# Mutating an antibody Fv against a LuxR-type regulator

The target is a LuxR C-terminal-related transcriptional regulator from the Vibrio harveyi group.

Target (residues cited without a prefix): KVCQGLSAIIKGDNWLSRKLLDQLVNYYKGKESNNVVDPAIEVELTRREIQVLKMLKEGGSNMEIADSLFISEHTIKSHLYNIFRKLEVKNRTQATSWAKRNL

Starting Fv (heavy chain H:, light chain L:, each numbered sequentially): VH: QVQLKESGPDLVQPSQTLSLTCTVSGFSLTSGEEHWVRQPPGKGLEWVGTLSARGNAYYNSALKSRLSISRDTSKNQVFLKLSSLETEDTAMYYCTRLDPEPDGDGVTEYWGQGTSVTVSS VL: DIQMTQTTSSLSASLGDRVTFSCRASQDIDGYLNWYQQKPDGTVKLLIFYADLLVSGVPSRFSGSGSGTDYSLTIANLEQEDFATYFCQQDLDGIATFGSGTKLEIK

Predicted structure:
Amino acid sequence: KVCQGLSAIIKGDNWLSRKLLDQLVNYYKGKESNNVVDPAIEVELTRREIQVLKMLKEGGSNMEIADSLFISEHTIKSHLYNIFRKLEVKNRTQATSWAKRNL
Amino acid sequence: QVQLKESGPDLVQPSQTLSLTCTVSGFSLTSGEEHWVRQPPGKGLEWVGTLSARGNAYYNSALKSRLSISRDTSKNQVFLKLSSLETEDTAMYYCTRLDPEPDGDGVTEYWGQGTSVTVSS
Amino acid sequence: DIQMTQTTSSLSASLGDRVTFSCRASQDIDGYLNWYQQKPDGTVKLLIFYADLLVSGVPSRFSGSGSGTDYSLTIANLEQEDFATYFCQQDLDGIATFGSGTKLEIK
Repeated sequence: KVCQGLSAIIKGDNWLSRKLLDQLVNYYKGKESNNVVDPAIEVELTRREIQVLKMLKEGGSNMEIADSLFISEHTIKSHLYNIFRKLEVKNRTQATSWAKRNL
Repeated sequence: QVQLKESGPDLVQPSQTLSLTCTVSGFSLTSGEEHWVRQPPGKGLEWVGTLSARGNAYYNSALKSRLSISRDTSKNQVFLKLSSLETEDTAMYYCTRLDPEPDGDGVTEYWGQGTSVTVSS
Repeated sequence: DIQMTQTTSSLSASLGDRVTFSCRASQDIDGYLNWYQQKPDGTVKLLIFYADLLVSGVPSRFSGSGSGTDYSLTIANLEQEDFATYFCQQDLDGIATFGSGTKLEIK
């Protein structure tokens, strides 16, 4: 399972891959590293999805997030759809709660 | 490159349990959602259930008491079991997959060719 | 349980026409509304997700709209390949429900 997660993450966001690599290094050095996987890597959030979630956590509207990231509101809406499905939450409130606990 | 292939018996008897397998190639089961959809002859589409990327199952409430969806991630297979079969369960059964696009902007959906199941004495 | 109603079972139209399909949910589905096309050969594909987002590769003559309980699919400038059956589907909260479908027939 750890190997499957590593394979999926390495194919994804470079930022997430670096975080995972740091965790793996600590694990192989024999430290107490059980369950050191970054929650964002575990659910396979992309770098952009993490940016969107962090702005959602700060109370950003779709328009505000879109303006800040220099992308369209439709693109934000699309990211939110994928984020909600990855987190298995149904709305912004639940996604914000997840972000507060994990980001 | 992504392919979904349904397999299982084409003729089963009432009261038996239908067992279908969806074999996924091209992607890991842990990176997308797998769905079962059926279509009775001459009728519309009916969602049967979903298995999330994390392995949580969601079921059509009308079928939930007879339905189990599970997976084997090492074989990249998703399983549908529908017990206490009735003739109304006769349908074409499809395995489908919904993936986020790699950048998280958009979705791609894949459908298998479907497998025909007839429930008849 | 959420019910999805497509009141019209069939529509007739000519090439080049604009048609609109209607879909109503029994409760607010917060934009979790998808549109599917099933061609006469049985092939099914997703056209619109999350009410109004167009799936990559789907022609721009297709568009979705709506909120709350009422949703629409519009096809502008109908082409031969558009004569098919269209299903709406809600996917709120990991649960999905299809409407009964509306068949688009050539006049």

All structures and binding changes here are computed predictions, not laboratory measurements.

## Around E88 and Y81

Step 1 is H:N56Y+H:V107I. H:N56 hydrogen-bonds to and rests against the target's E88, while H:V107 leans on Y81. Which should bind more strongly, the variant or the parent sequence (the best design so far)?

Prediction: The parent sequence. H:I107 still meets Y81 and H:Y56 lies against D22 and E88, but the hydrogen bond is gone. That loss may be the cost, though neither mutation is tested alone.

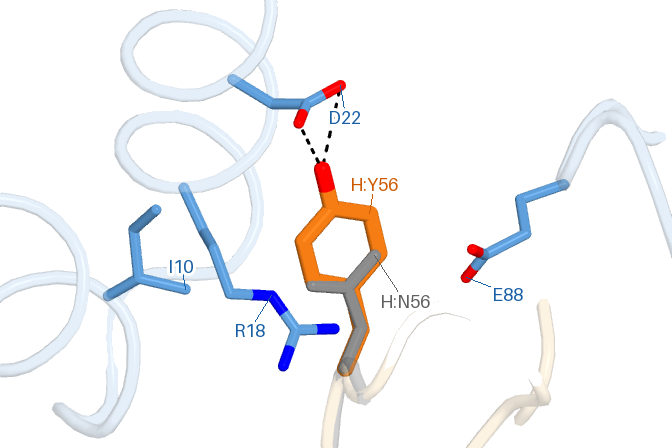
H:N56Y near I10, R18, D22 and E88, with the old binder laid onto the new pose (old side chain gray, new orange, target blue). In every panel, a dashed line is a polar contact in that particular model; a bond that most other predictions lack is treated as absent in the text.

Step 2 is H:V107A+L:D91S. Alongside the H:V107 contact, L:D91 hydrogen-bonds to Y81 and forms a salt bridge with R85. Which way does predicted affinity move?

Prediction: Sharply downward. The variant cannot be placed reliably on the target. Shortening both side chains plausibly strips too much support from Y81 and R85.

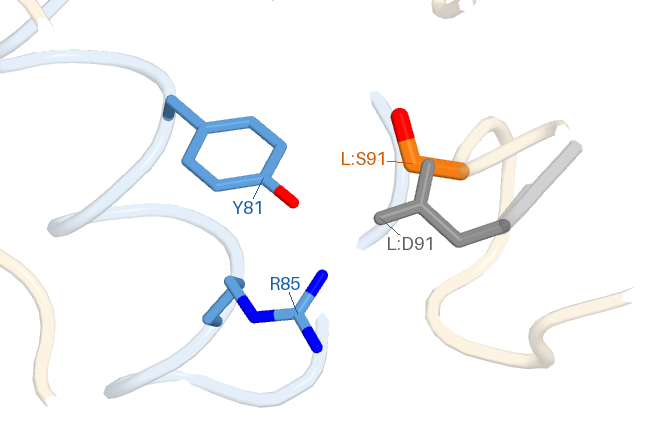
L:D91S with Y81 and R85, the variant laid onto the earlier design's pose.

## CDR-H3 and CDR-L2 along the H74–N82 stretch

Step 3 is H:D105L. The aspartate sits against T75 and hydrogen-bonds to S78. Does leucine give better predicted affinity?

Prediction: No, much poorer. H:L105 touches T75 and H79 and holds S78 only through its backbone, while H:S52 and H:N56 loosen against E88. This spot seems to want a polar side chain.

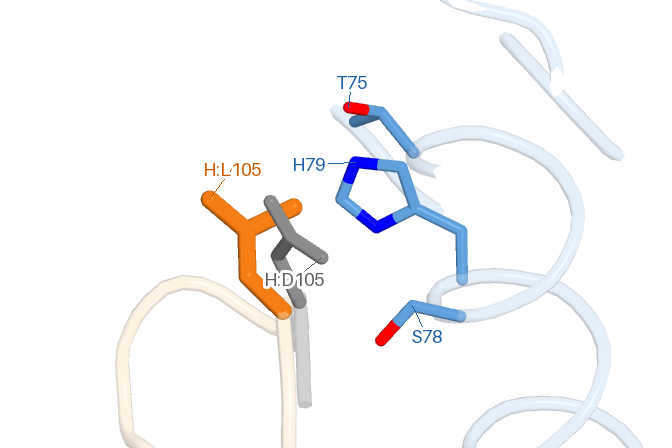
H:D105L with T75, S78 and H79.

Step 4 is L:L53N. The leucine nestles against H74, K77 and S78. Would asparagine be expected to raise or lower binding?

Prediction: Lower it, most likely. L:N53 hydrogen-bonds to the backbone of H74 but gives up the packing, which is apparently worth more.

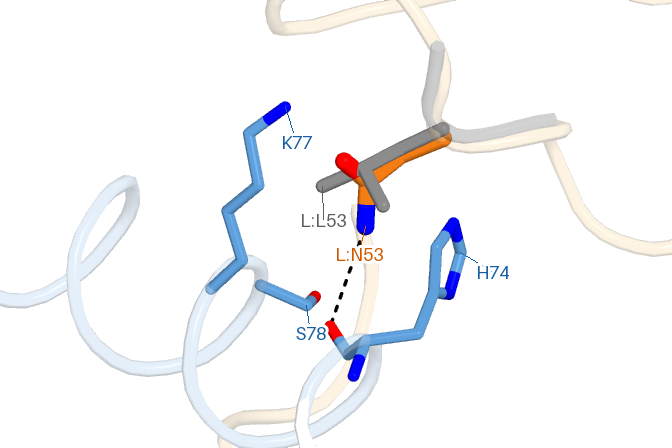
L:L53N with H74, K77 and S78.

Step 5 is H:G106L. The glycine's backbone hydrogen-bonds to S78 and N82. Is the variant predicted to bind more strongly?

Prediction: No, far more weakly. H:L106 makes no lasting contact, and CDR-H1 now reaches E44, suggesting a shifted pose. There is probably no room for a bulky side chain where the loop hugs the helix.

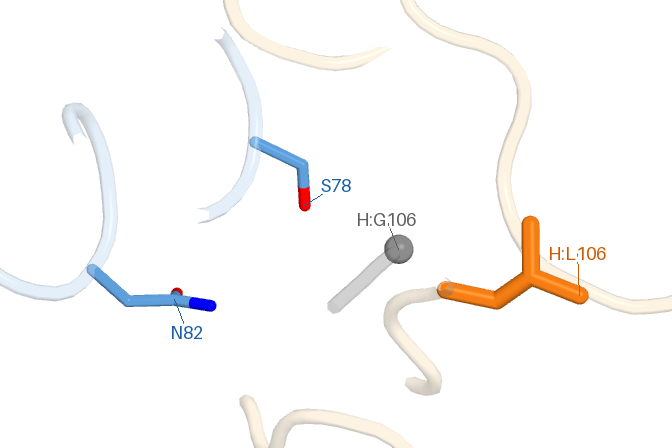
H:G106L with S78 and N82.

Step 6 is L:D52Q. The aspartate forms a salt bridge with K77. Is predicted binding up, down or flat?

Prediction: Down, by a lot. L:Q52 only grazes H74 and K77, and L:Y50 loses its backbone hydrogen bond to K77. A neutral amide seems a poor substitute for the negative charge that holds this lysine.

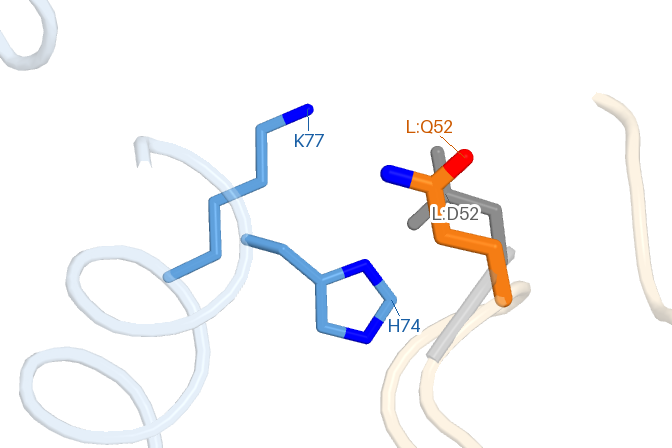
L:D52Q with H74 and K77.

## CDR-H2 beside V43 and E88

Step 7 is H:R54L. The arginine lies against V43 and E88 and pairs with the latter's charge. Rank the variant against the parent sequence: which should bind more strongly?

Prediction: The parent sequence. H:L54 keeps the packing but cannot form the salt bridge, so the charge is probably what is missed.

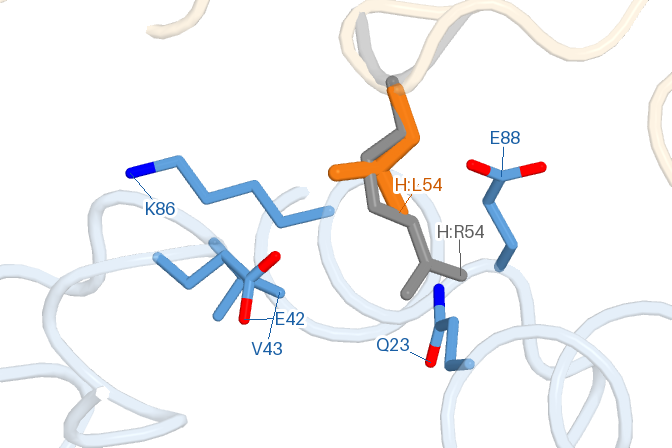
H:R54L near Q23, E42, V43, K86 and E88, with the old binder laid onto the new pose.

## The light chain near K77 and K90

Step 8 is L:A51T. The alanine just brushes K77. In which direction does modelled affinity move?

Prediction: Downward. Threonine likewise just brushes K77, and L:F49 gains contact with S78. The contacts do not explain the drop.

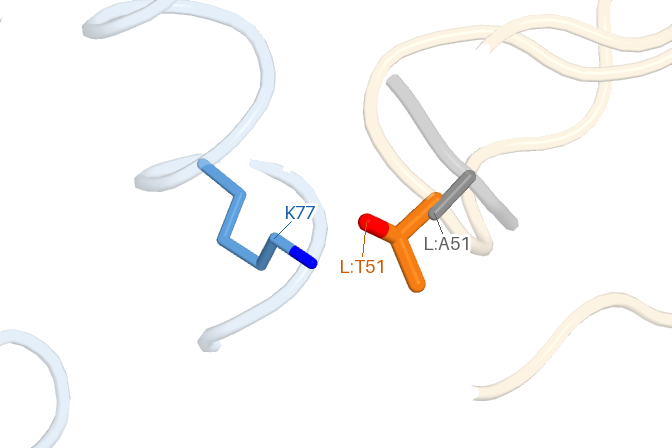
L:A51T with K77.

Step 9 is H:T108V+L:G31E. Neither original residue touches the target consistently. Does the pair give better predicted affinity?

Prediction: Yes, and this becomes the parent sequence. L:E31 forms a salt bridge with K77, joining L:D52, while H:V108 still has no stable contact. The added charge is the likelier cause, but the mutations arrive together.

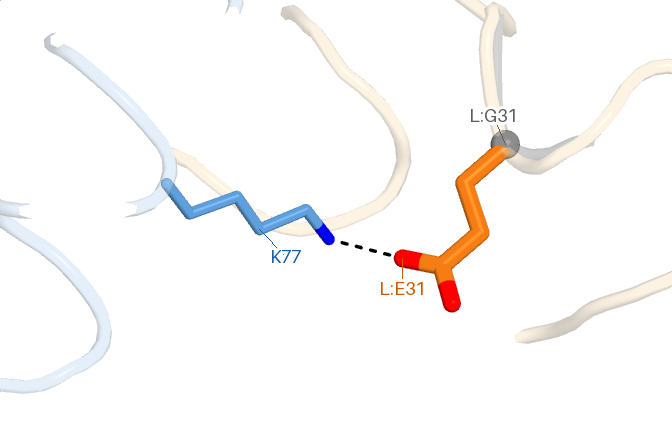
L:G31E with K77.

Step 10 is L:E31G+L:D93N. L:E31 pairs with K77, and L:D93 rests against K90. Should this raise or lower binding relative to the parent sequence?

Prediction: Lower it, most likely. Glycine gives up the salt bridge, while L:N93 still touches K90. This fits a useful role for L:E31, although removing the charge near K90 could also matter.

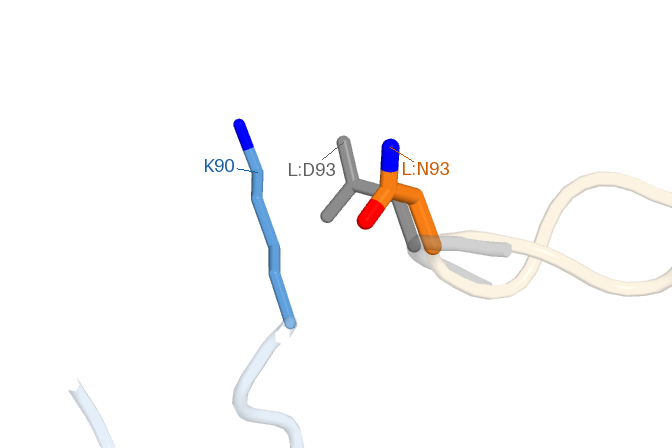
L:D93N with K90.

## Around R85, N82 and the neighboring helix face

Step 11 is H:E33Q+L:L53N. H:E33 forms a salt bridge with R85, and L:L53 covers H74, K77 and S78. Is this variant predicted to bind more strongly?

Prediction: No, much more weakly, and no dependable pose emerges. L:L53N alone did less harm in an earlier background, so losing the charge facing R85 probably adds to the damage.

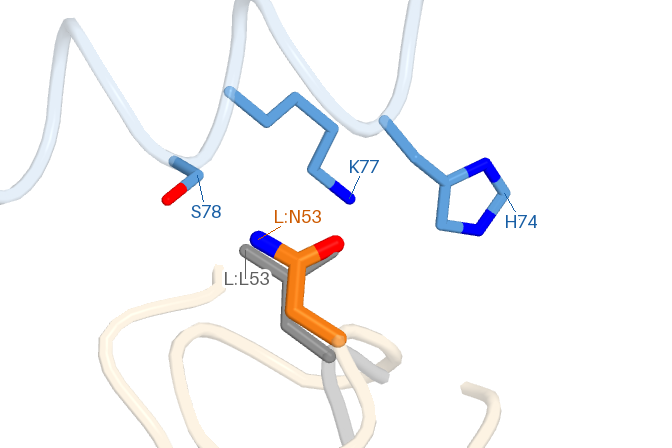
L:L53N with H74, K77 and S78.

Step 12 is H:D99E, at a CDR-H3 position without lasting target contact. Up, down or flat for computed binding?

Prediction: Flat, so the parent sequence stays. Glutamate also fails to engage the target. Elsewhere, L:D93 gains a salt bridge to K90 and H:R54 bonds to the L87 backbone, while L:Y32 loses packing on K90, with no apparent net benefit.

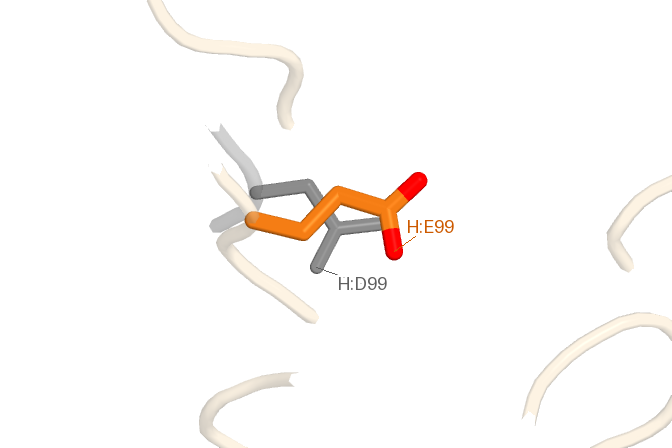
H:D99E, with no target residue close enough to draw.

Step 13 is H:P100N+L:Y50G. H:P100 rests on N82, while L:Y50 lies against K77 and Y81 and bonds to K77 through its backbone. Which is expected to bind more strongly, variant or parent sequence?

Prediction: The parent sequence, by a wide margin. H:N100 keeps N82 and adds a hydrogen bond to E49, but L:G50 retains only the backbone bond, and H:G104 lets go of H79 and N82. Losing the aromatic ring, the proline's stiffness, or both could be responsible.

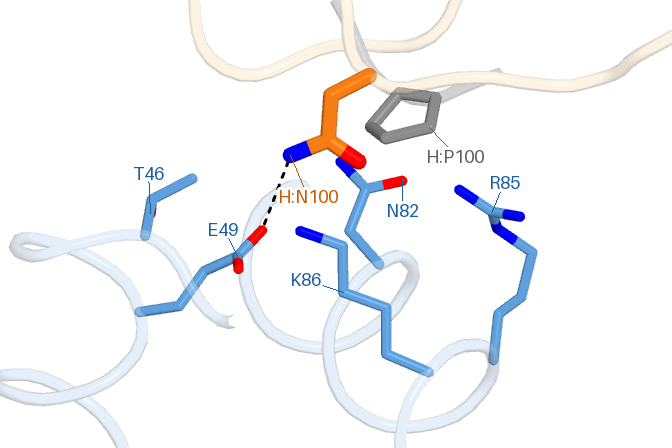
H:P100N with T46, E49, N82, R85 and K86.

Step 14 is H:E101G. This CDR-H3 glutamate has no consistent target partner. Which way does predicted affinity go?

Prediction: Upward, giving a new parent sequence. Glycine itself only skims N82, but H:P100 now reaches K86, the H:D103 backbone bonds to T46, and H:R54 bonds to the L87 backbone. H:D105 loses its T75 contact. Added flexibility, or one less charge in an acidic loop, may let CDR-H3 settle better.

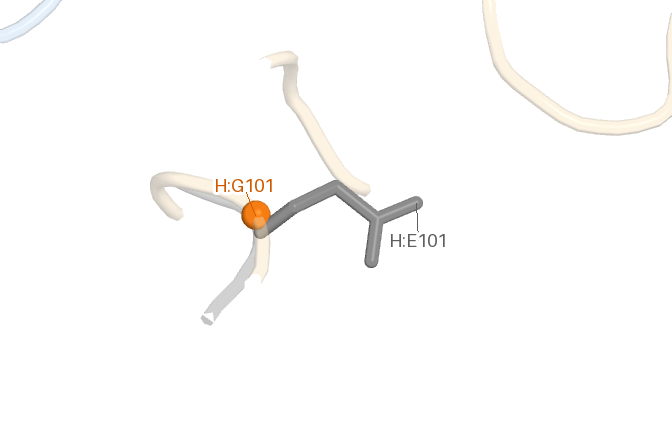
H:E101G, with no target residue close enough to draw.

Step 15 is L:N34Y+L:D91R. L:N34 grazes Y81, while L:D91 engages both Y81 and R85. Does the pair give better modelled affinity?

Prediction: No, poorer. L:Y34 packs against and hydrogen-bonds to Y81, but L:R91 finds no stable partner, and H:S52 and H:Y58 lose their bonds to E88. A positive charge near R85 is a plausible culprit, though it is not tested alone.

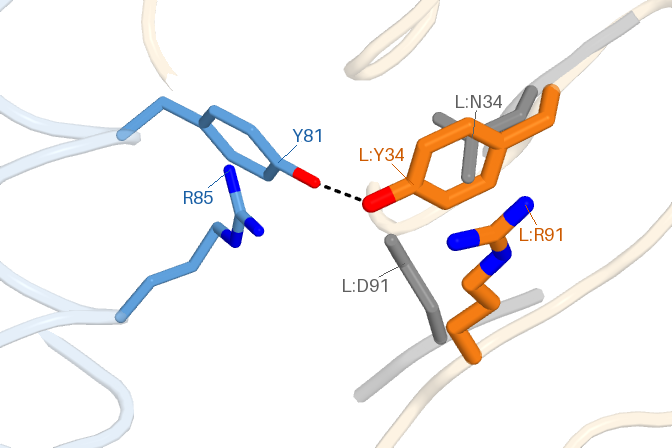
L:D91R and L:N34Y with Y81 and R85.

Step 16 tries H:D99E on the parent sequence carrying H:G101, where H:D99 still lacks a lasting contact. Would it be expected to raise or lower binding?

Prediction: Neither, and it is not kept. Glutamate again makes no stable contact, so either acid seems to serve.

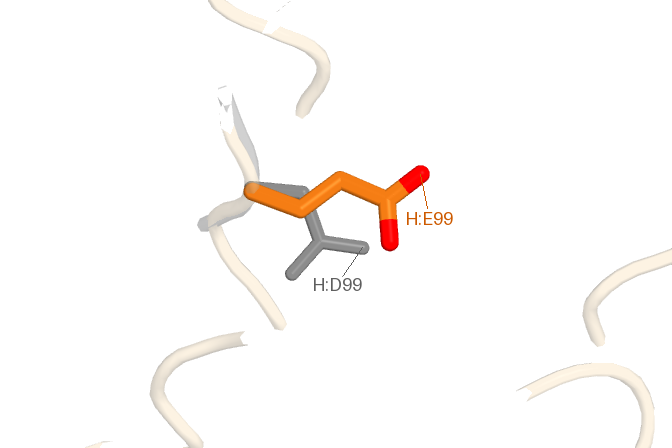
H:D99E, again with no target residue near enough to show.

## What this target wants

The best design carries H:E101G+H:T108V+L:G31E. It is predicted to bind more strongly than the start, with a confidently modelled interface.

Final Fv: VH: QVQLKESGPDLVQPSQTLSLTCTVSGFSLTSGEEHWVRQPPGKGLEWVGTLSARGNAYYNSALKSRLSISRDTSKNQVFLKLSSLETEDTAMYYCTRLDPGPDGDGVVEYWGQGTSVTVSS VL: DIQMTQTTSSLSASLGDRVTFSCRASQDIDEYLNWYQQKPDGTVKLLIFYADLLVSGVPSRFSGSGSGTDYSLTIANLEQEDFATYFCQQDLDGIATFGSGTKLEIK

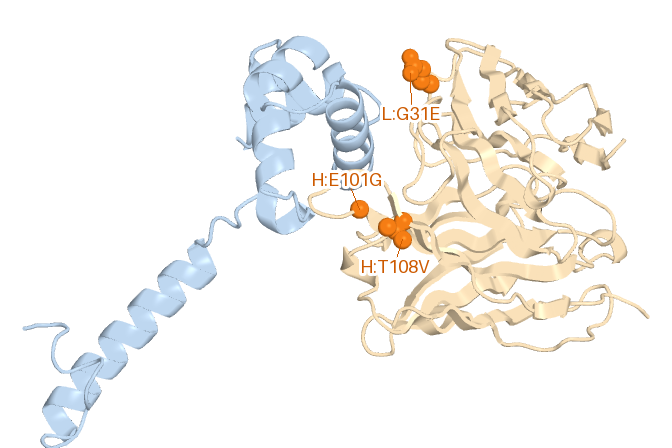
The whole final complex, with the target pale blue, the binder pale orange and side chains that differ from the start as orange spheres.

The predictions favor matching the target's charges: acids at L:D52 and probably L:E31 for K77, acids at H:E33 and L:D91 for R85, and H:R54 for E88, backed by hydrogen bonds from H:S52, H:N56 and H:Y58. The evidence is clearest for L:D52 and H:R54, which were changed alone.

They also favor nonpolar packing from L:L53 along the helix, and the best design keeps L:Y32, L:F49, L:Y50 and H:V107 around Y81. CDR-H3 does best lying close to S78, H79 and N82, with polar H:D105, glycine at H:G106 and H:G101, and H:P100 retained.

The changes they disfavor are neutralizing or reversing paired charges, adding bulk at H:G106 or L:A51, putting leucine at H:D105, and trading the packing of L:L53 for a hydrogen bond.